# A minibinder against a DnaA N-terminal domain-containing protein

The binder covers an exposed β-strand of its target, a DnaA N-terminal domain-containing protein, together with the loop that follows the strand, a second loop nearby and a corner of a helix.

Target sequence: MTRAKTQPVPASVQAAFDRFWAAYPTRVDNPKKPALKVFADLVAGGADAEALVRAAGAFAAHVKSQGFDPKFTPHARTWLAQERFEEWATDALVSAPATGPSPDHPLVDLHGRIGEAAWASYIAPLVITVIFPGARIEAPTRFALDRVRQSWGRDIEAVLGRVLWAVRS

Starting design: SSLAEARRILRKFIRALRKGVMPADVLEAMRELIRTDPKSMEKFKKVMEEEGVSPEKQEEFLNFFRAIKASVNGDGGIRVIPNEPQ

Predicted starting complex, target first:
């Protein structure tokens, strides 16, 4: 950075911001440079850049599901500056990036059936302990455990055998 | 040879399956082969064909193999532990 005296945005932060910008709901007259500045300041202050990206995605999904007119959503800069992403932070129980499953994941075939969103929200956070014959599966919350058992319990047991279901901690 | 080692492991696995146990030495032998031989899955498939292993047992083995491989590769949510309270 020998010549970047006044523009010290790290490349990793710029890349994360580009993903944030892509996830944030589209609206008219949404200044990008001011949003980048606030994003970079938050990350420099200790914010988790990938959590900001996930929160923007959750917000966009909410806007879409409610049918809100995008022109009434806040500018990205304002949403970041007011820390509105904290309203969506509880979805961050899943800390792993949405990159799809390892090809060696024992439930990898389920991914194609249920899709990346359900995988990242409900399957990726599971702790799976294979105890021949069978497994113990720990979900992060009671809600997540009930959803997984009801939605995919038969499919999971077809792969792993009998499952002992538990809530972690 | 690694093919001979795969055959020994498979035979121990089939016996363990019949008994409802998984000895730690079988689990560790599988881990070591997976770490040292990138073609270990292909070798186990070959041995299962040669030994005439039923399709049901082949599927059980491959599910277990994948879990072990995921655990060895550091996939953070996947663990495999032995079942031998000796």

The 86-residue binder pairs its own strand with the target's V127–I131. Its helices 1 and 4 meet the target's F132, and helix 4 also reaches the target's S102–P106 loop and V159. Every residue numbered above 100 here belongs to the target, and the rest to the binder.

All structures and effects described are computed from predicted models of the complex, not measured. Each variant is built on the best design so far, the incumbent, and compared with it.

## The paired strands and their surroundings

D75→E leaves predicted affinity essentially unchanged. Both side chains hydrogen-bond from a binder loop to the target's S102, so the loop appears to accommodate the extra methylene. The starting design remains the incumbent.

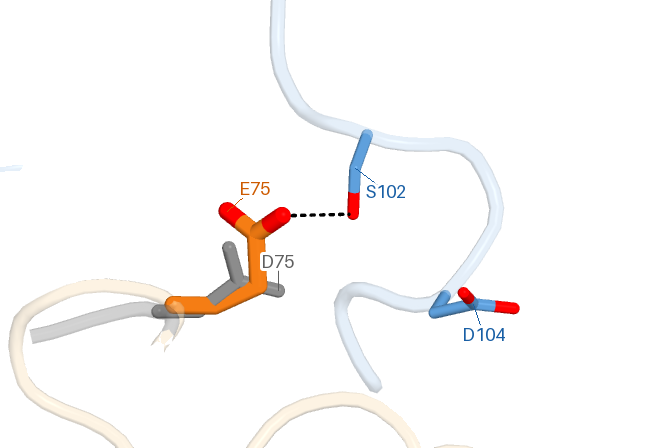
D75→E near the target's S102 and D104, with the old side chain gray, the new one orange and target residues blue. Each close-up shows one of several predicted models, with close polar atoms joined by dashes; the text follows the consensus of the predictions, so the two can differ.

With L17→W, in helix 1, predicted affinity stays about level. Tryptophan packs against the target's F132 as leucine does, but the binder's F13 and M22 lose their contacts with that ring. The larger side chain may simply trade some packing for other packing, and it is not kept.

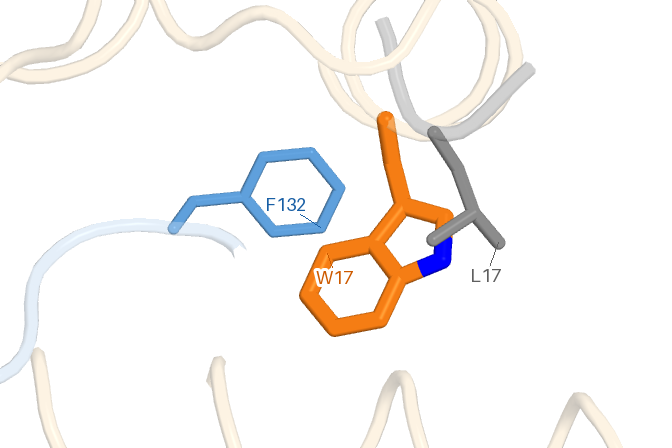
L17→W beside the target's F132.

Combining V21→R with I78→D decreases predicted affinity sharply, and the complex can no longer be modelled with confidence. In the incumbent, V21 only grazes F132 from a loop, whereas I78 rests on the target's H105, P106 and I128. Putting a carboxylate into that largely nonpolar site is the likelier problem, though the substitutions are not tested separately.

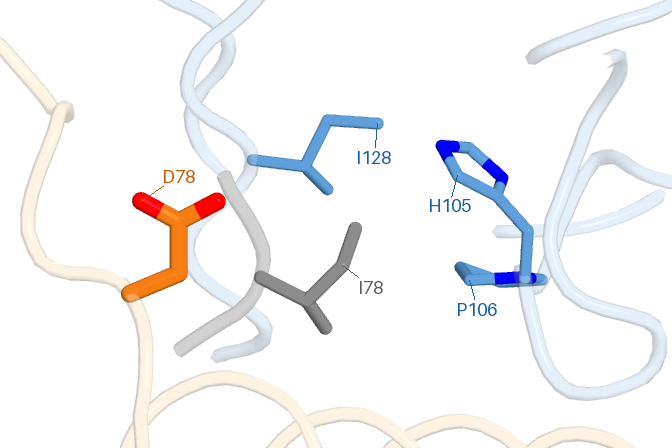
I78→D overlaid on the incumbent's pose, with the target's H105, P106 and I128.

I81→V makes no real difference to predicted affinity. Valine, also β-branched and well suited to a strand, preserves the packing on the target's T129 and I131 and the backbone hydrogen bond to V130. The incumbent keeps isoleucine.

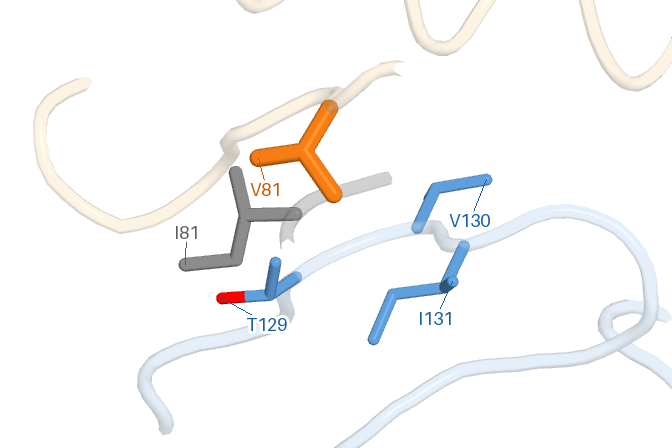
I81→V with the target's T129, V130 and I131.

Predicted affinity decreases with R79→G. The backbone hydrogen bonds to the target's I128 and V130 survive, but the side-chain packing on T129 is gone. That loss, along with glycine's flexibility in a strand, probably explains the decrease.

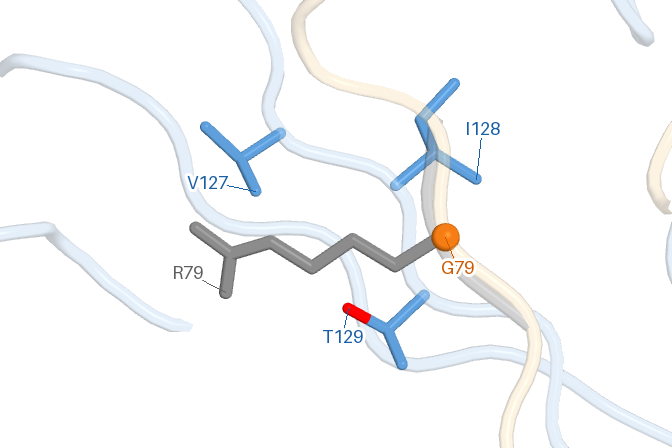
R79→G opposite the target's V127, I128 and T129.

V21→H has little effect on predicted affinity and is set aside. Histidine, like valine, makes only glancing contact with F132, which suggests that this loop position contributes little.

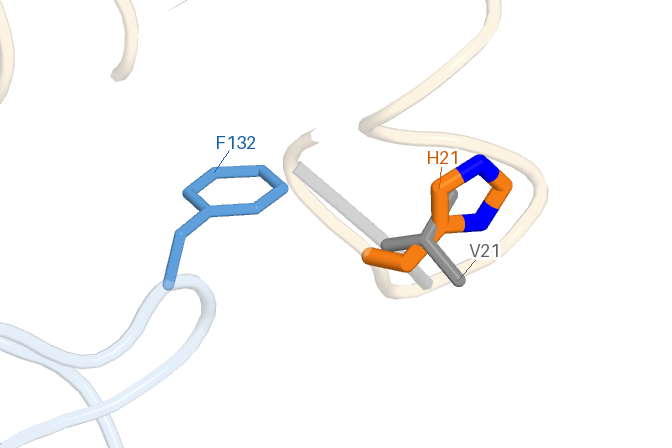
V21→H near the target's F132.

A70→D, in helix 4, brings a large decrease in predicted affinity, with no reliable model of the complex. The incumbent's alanine sits against the target's D104, so aspartate would probably crowd the site and bring like charges together.

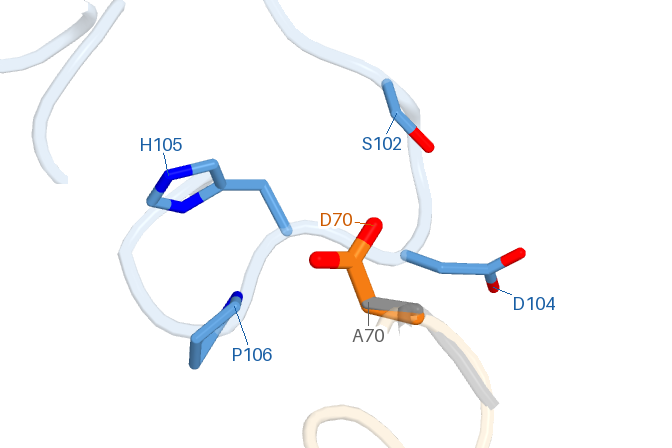
A70→D superimposed on the incumbent's pose, with the target's S102, D104, H105 and P106.

Predicted affinity holds steady with R79→K. Lysine maintains the backbone pairing and packs on T129. Read alongside the glycine variant, this suggests that the position benefits from a side chain lying over the target strand, without needing arginine's guanidinium. The starting design is still the incumbent.

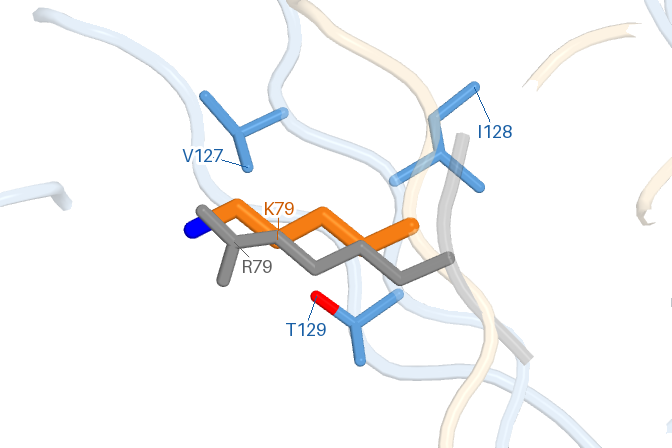
R79→K opposite the target's V127, I128 and T129.

## Around the target's F132

M22→N together with F64→Y decreases predicted affinity steeply and leaves the binder's placement uncertain. In the incumbent, loop residue M22 touches F132, and F64 in helix 4 packs against both V130 and F132. Each substitution adds polarity to a hydrophobic cluster, and either could be responsible.

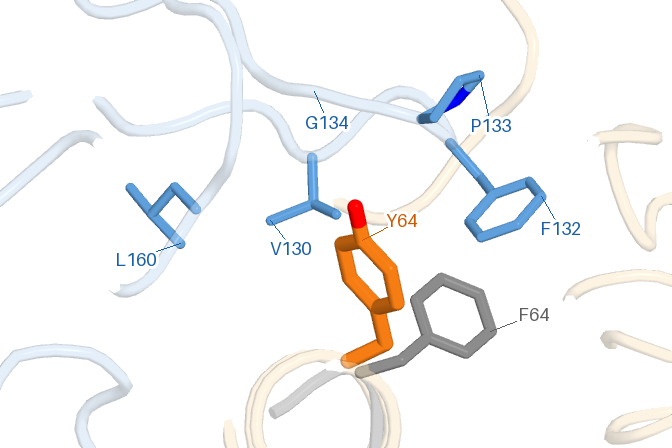
F64→Y laid onto the incumbent's pose, with target residues including V130, F132 and P133.

G20→Y increases predicted affinity. The glycine, in the loop after helix 1, hardly reaches the target, whereas tyrosine packs on F132 and P133. The surroundings shift too: the binder's E60 and F61 now meet F132, while F13 and M22 leave it and V80 leaves V130. A side chain covering this target loop may explain the gain, as may replacing a flexible glycine. This variant becomes the incumbent.

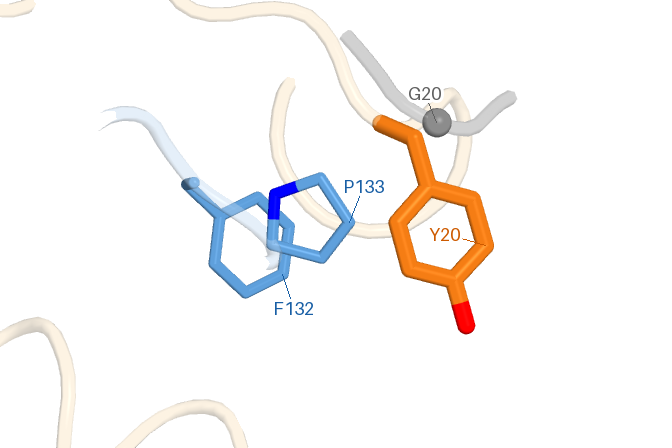
G20→Y beside the target's F132 and P133.

F64→Q causes a large decrease in predicted affinity. Glutamine still touches F132 but loses V130, and the binder's Y20, E60 and F61 all come off F132. New contacts from M22 to F132, R79 to V127 and V80 to V130 do not compensate. The phenyl ring seems to organize this cluster in a way that a flexible amide cannot.

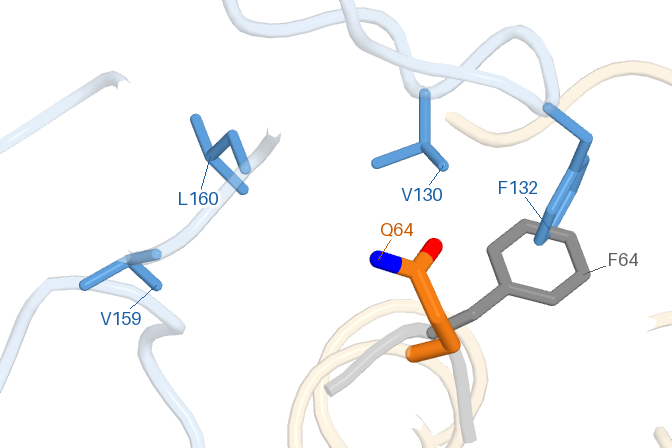
F64→Q among the target's V130, F132, V159 and L160.

## Along helix 4

Predicted affinity decreases drastically with K69→P, and no dependable complex emerges. The incumbent's lysine packs against the target's D104 and forms a salt bridge with it. Proline removes the charge and probably also distorts the helix, so the two costs cannot be separated.

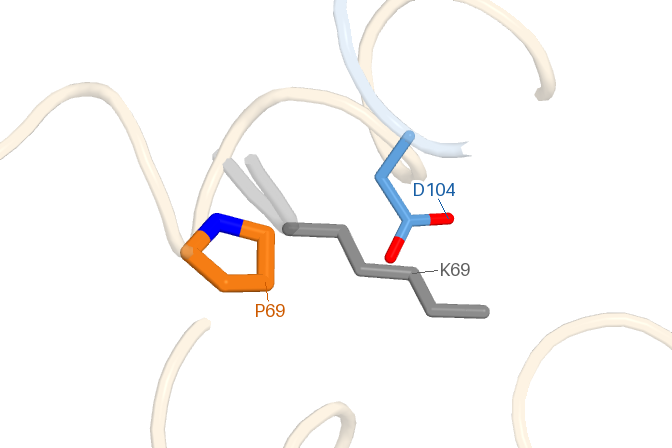
K69→P placed on the incumbent's pose, beside the target's D104.

N63→V is roughly neutral for predicted affinity. A hydrogen bond to the backbone of the target's V159 gives way to packing on the same residue. The binder's R66 gains contact with D104 and R79 with V127, while E60 and F61 lose F132. These exchanges appear to balance, and asparagine stays.

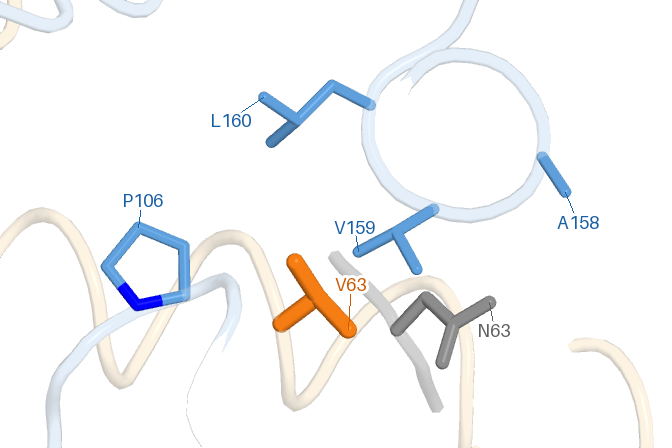
N63→V with the target's P106, A158, V159 and L160.

The pair F61→Y and R66→K increases predicted affinity. Tyrosine keeps the phenylalanine's contact with F132, and lysine settles against D104 and P106, where arginine only brushes D104. The binder's M41, in helix 3, also reaches D104, and A70 gains H105. A closer fit to this target loop is a plausible cause, but neither substitution can be credited alone. Both enter the incumbent.

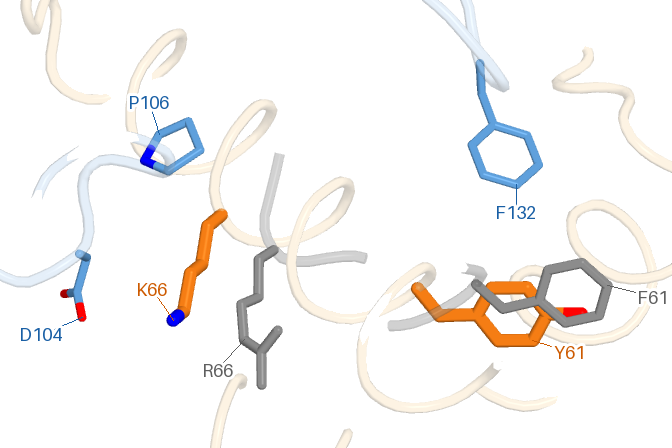
R66→K and F61→Y with the target's D104, P106 and F132.

With L17→K and F64→Y together, predicted affinity decreases greatly. Both new side chains still touch F132, and Y64 retains V130. However, the binder's E60 and Y61 lose F132 and M41 loses D104, while R79 picks up V127. A charge or a hydroxyl in the hydrophobic cluster may unsettle it. Tyrosine at 64 has now appeared in two poor variants, which makes it suspect, although it has a partner substitution in each.

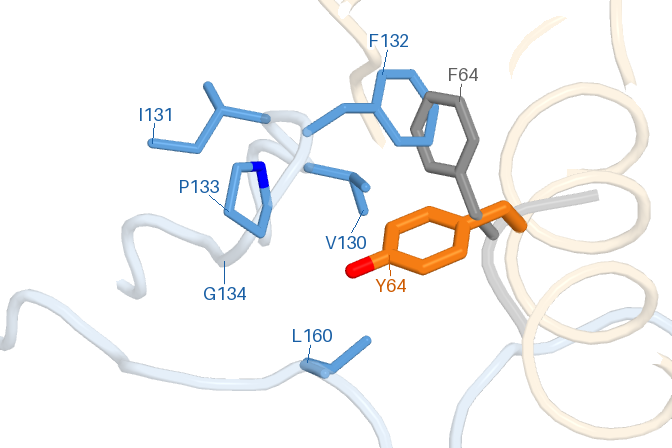
F64→Y with target residues including V130, F132 and P133.

## The rim formed by helices 1 and 2

A16→E, in helix 1, increases predicted affinity and is carried into the incumbent. Neither alanine nor glutamate makes a persistent contact with the target, so the contacts do not explain the gain. An effect on the binder's own helix is conceivable.

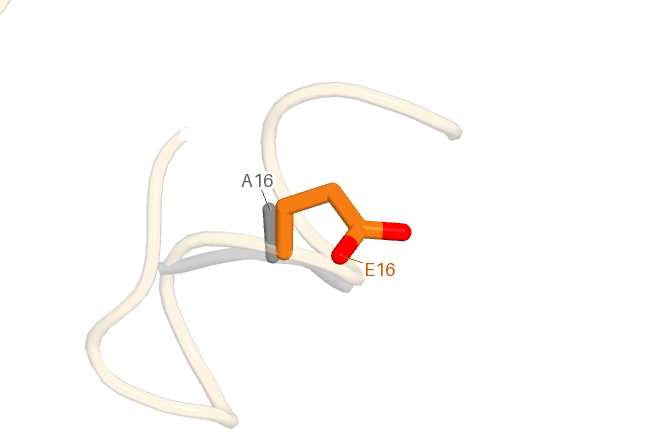
A16→E, with no target residue close enough to draw.

For A29→Q, in helix 2, predicted affinity is about the same. The position has no stable contact with the target before or after, and alanine is retained.

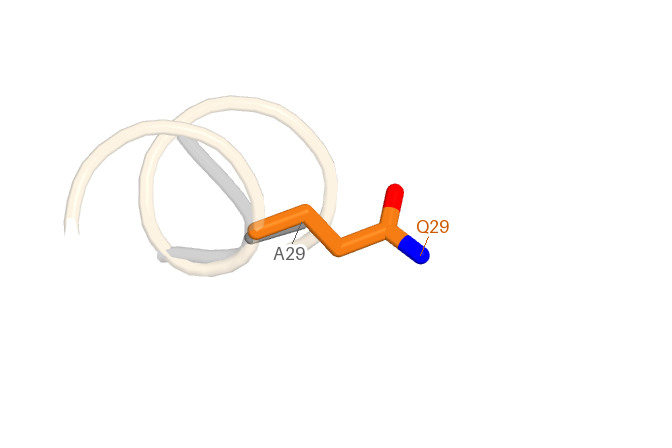
A29→Q, with no target residue near enough to show.

Y20→N with E32→Q also leaves predicted affinity much as it is, and the incumbent stands. Asparagine keeps the contact with P133 but gives up F132, while position 32 makes no lasting target contact either way. Unless E32→Q masks a loss, an aromatic ring at 20 is dispensable in this background. The earlier gain may owe more to reaching P133 or to replacing glycine.

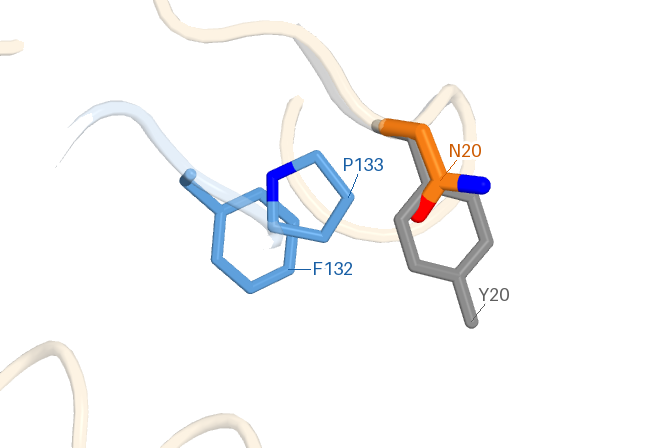
Y20→N beside the target's F132 and P133.

## The assembled interface

The best design overall carries A16→E, G20→Y, F61→Y and R66→K. Its predicted affinity is far higher than that of the starting design, and its interface is modelled with confidence.

Final design: SSLAEARRILRKFIRELRKYVMPADVLEAMRELIRTDPKSMEKFKKVMEEEGVSPEKQEEYLNFFKAIKASVNGDGGIRVIPNEPQ

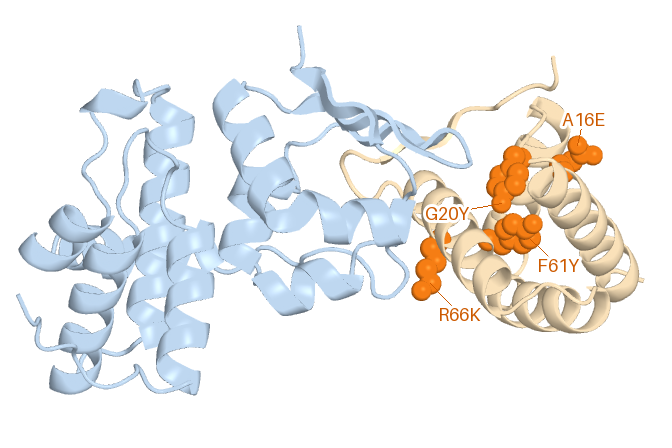
The final complex, with the target pale blue, the binder pale orange and the side chains that differ from the start as orange spheres.

The predictions favor a binder strand that pairs with the backbone of the target's I128 and V130 and lays side chains across it. That means the hydrophobic I78, arginine or lysine at 79, and isoleucine or valine at 81.

Around the target's V130 and F132, they favor phenylalanine at binder position 64, supported by leucine or tryptophan at 17 and an aromatic residue at 61. Position 20 does well with a side chain that reaches P133, and 63 can meet V159 through either a hydrogen bond or packing.

At the target's S102–P106 loop, the preferred arrangement has K69 paired with D104, a small uncharged residue at 70 and either acidic residue at 75. Lysine at 66 is favored in combination with Y61, and glutamate at 16 helps for reasons the contacts do not reveal.

The predictions argue against glutamine at 64, proline at 69, aspartate at 70 and glycine at 79. On the weaker evidence of paired substitutions, they also discourage aspartate at 78, tyrosine at 64, and polar or charged replacements for L17 and M22.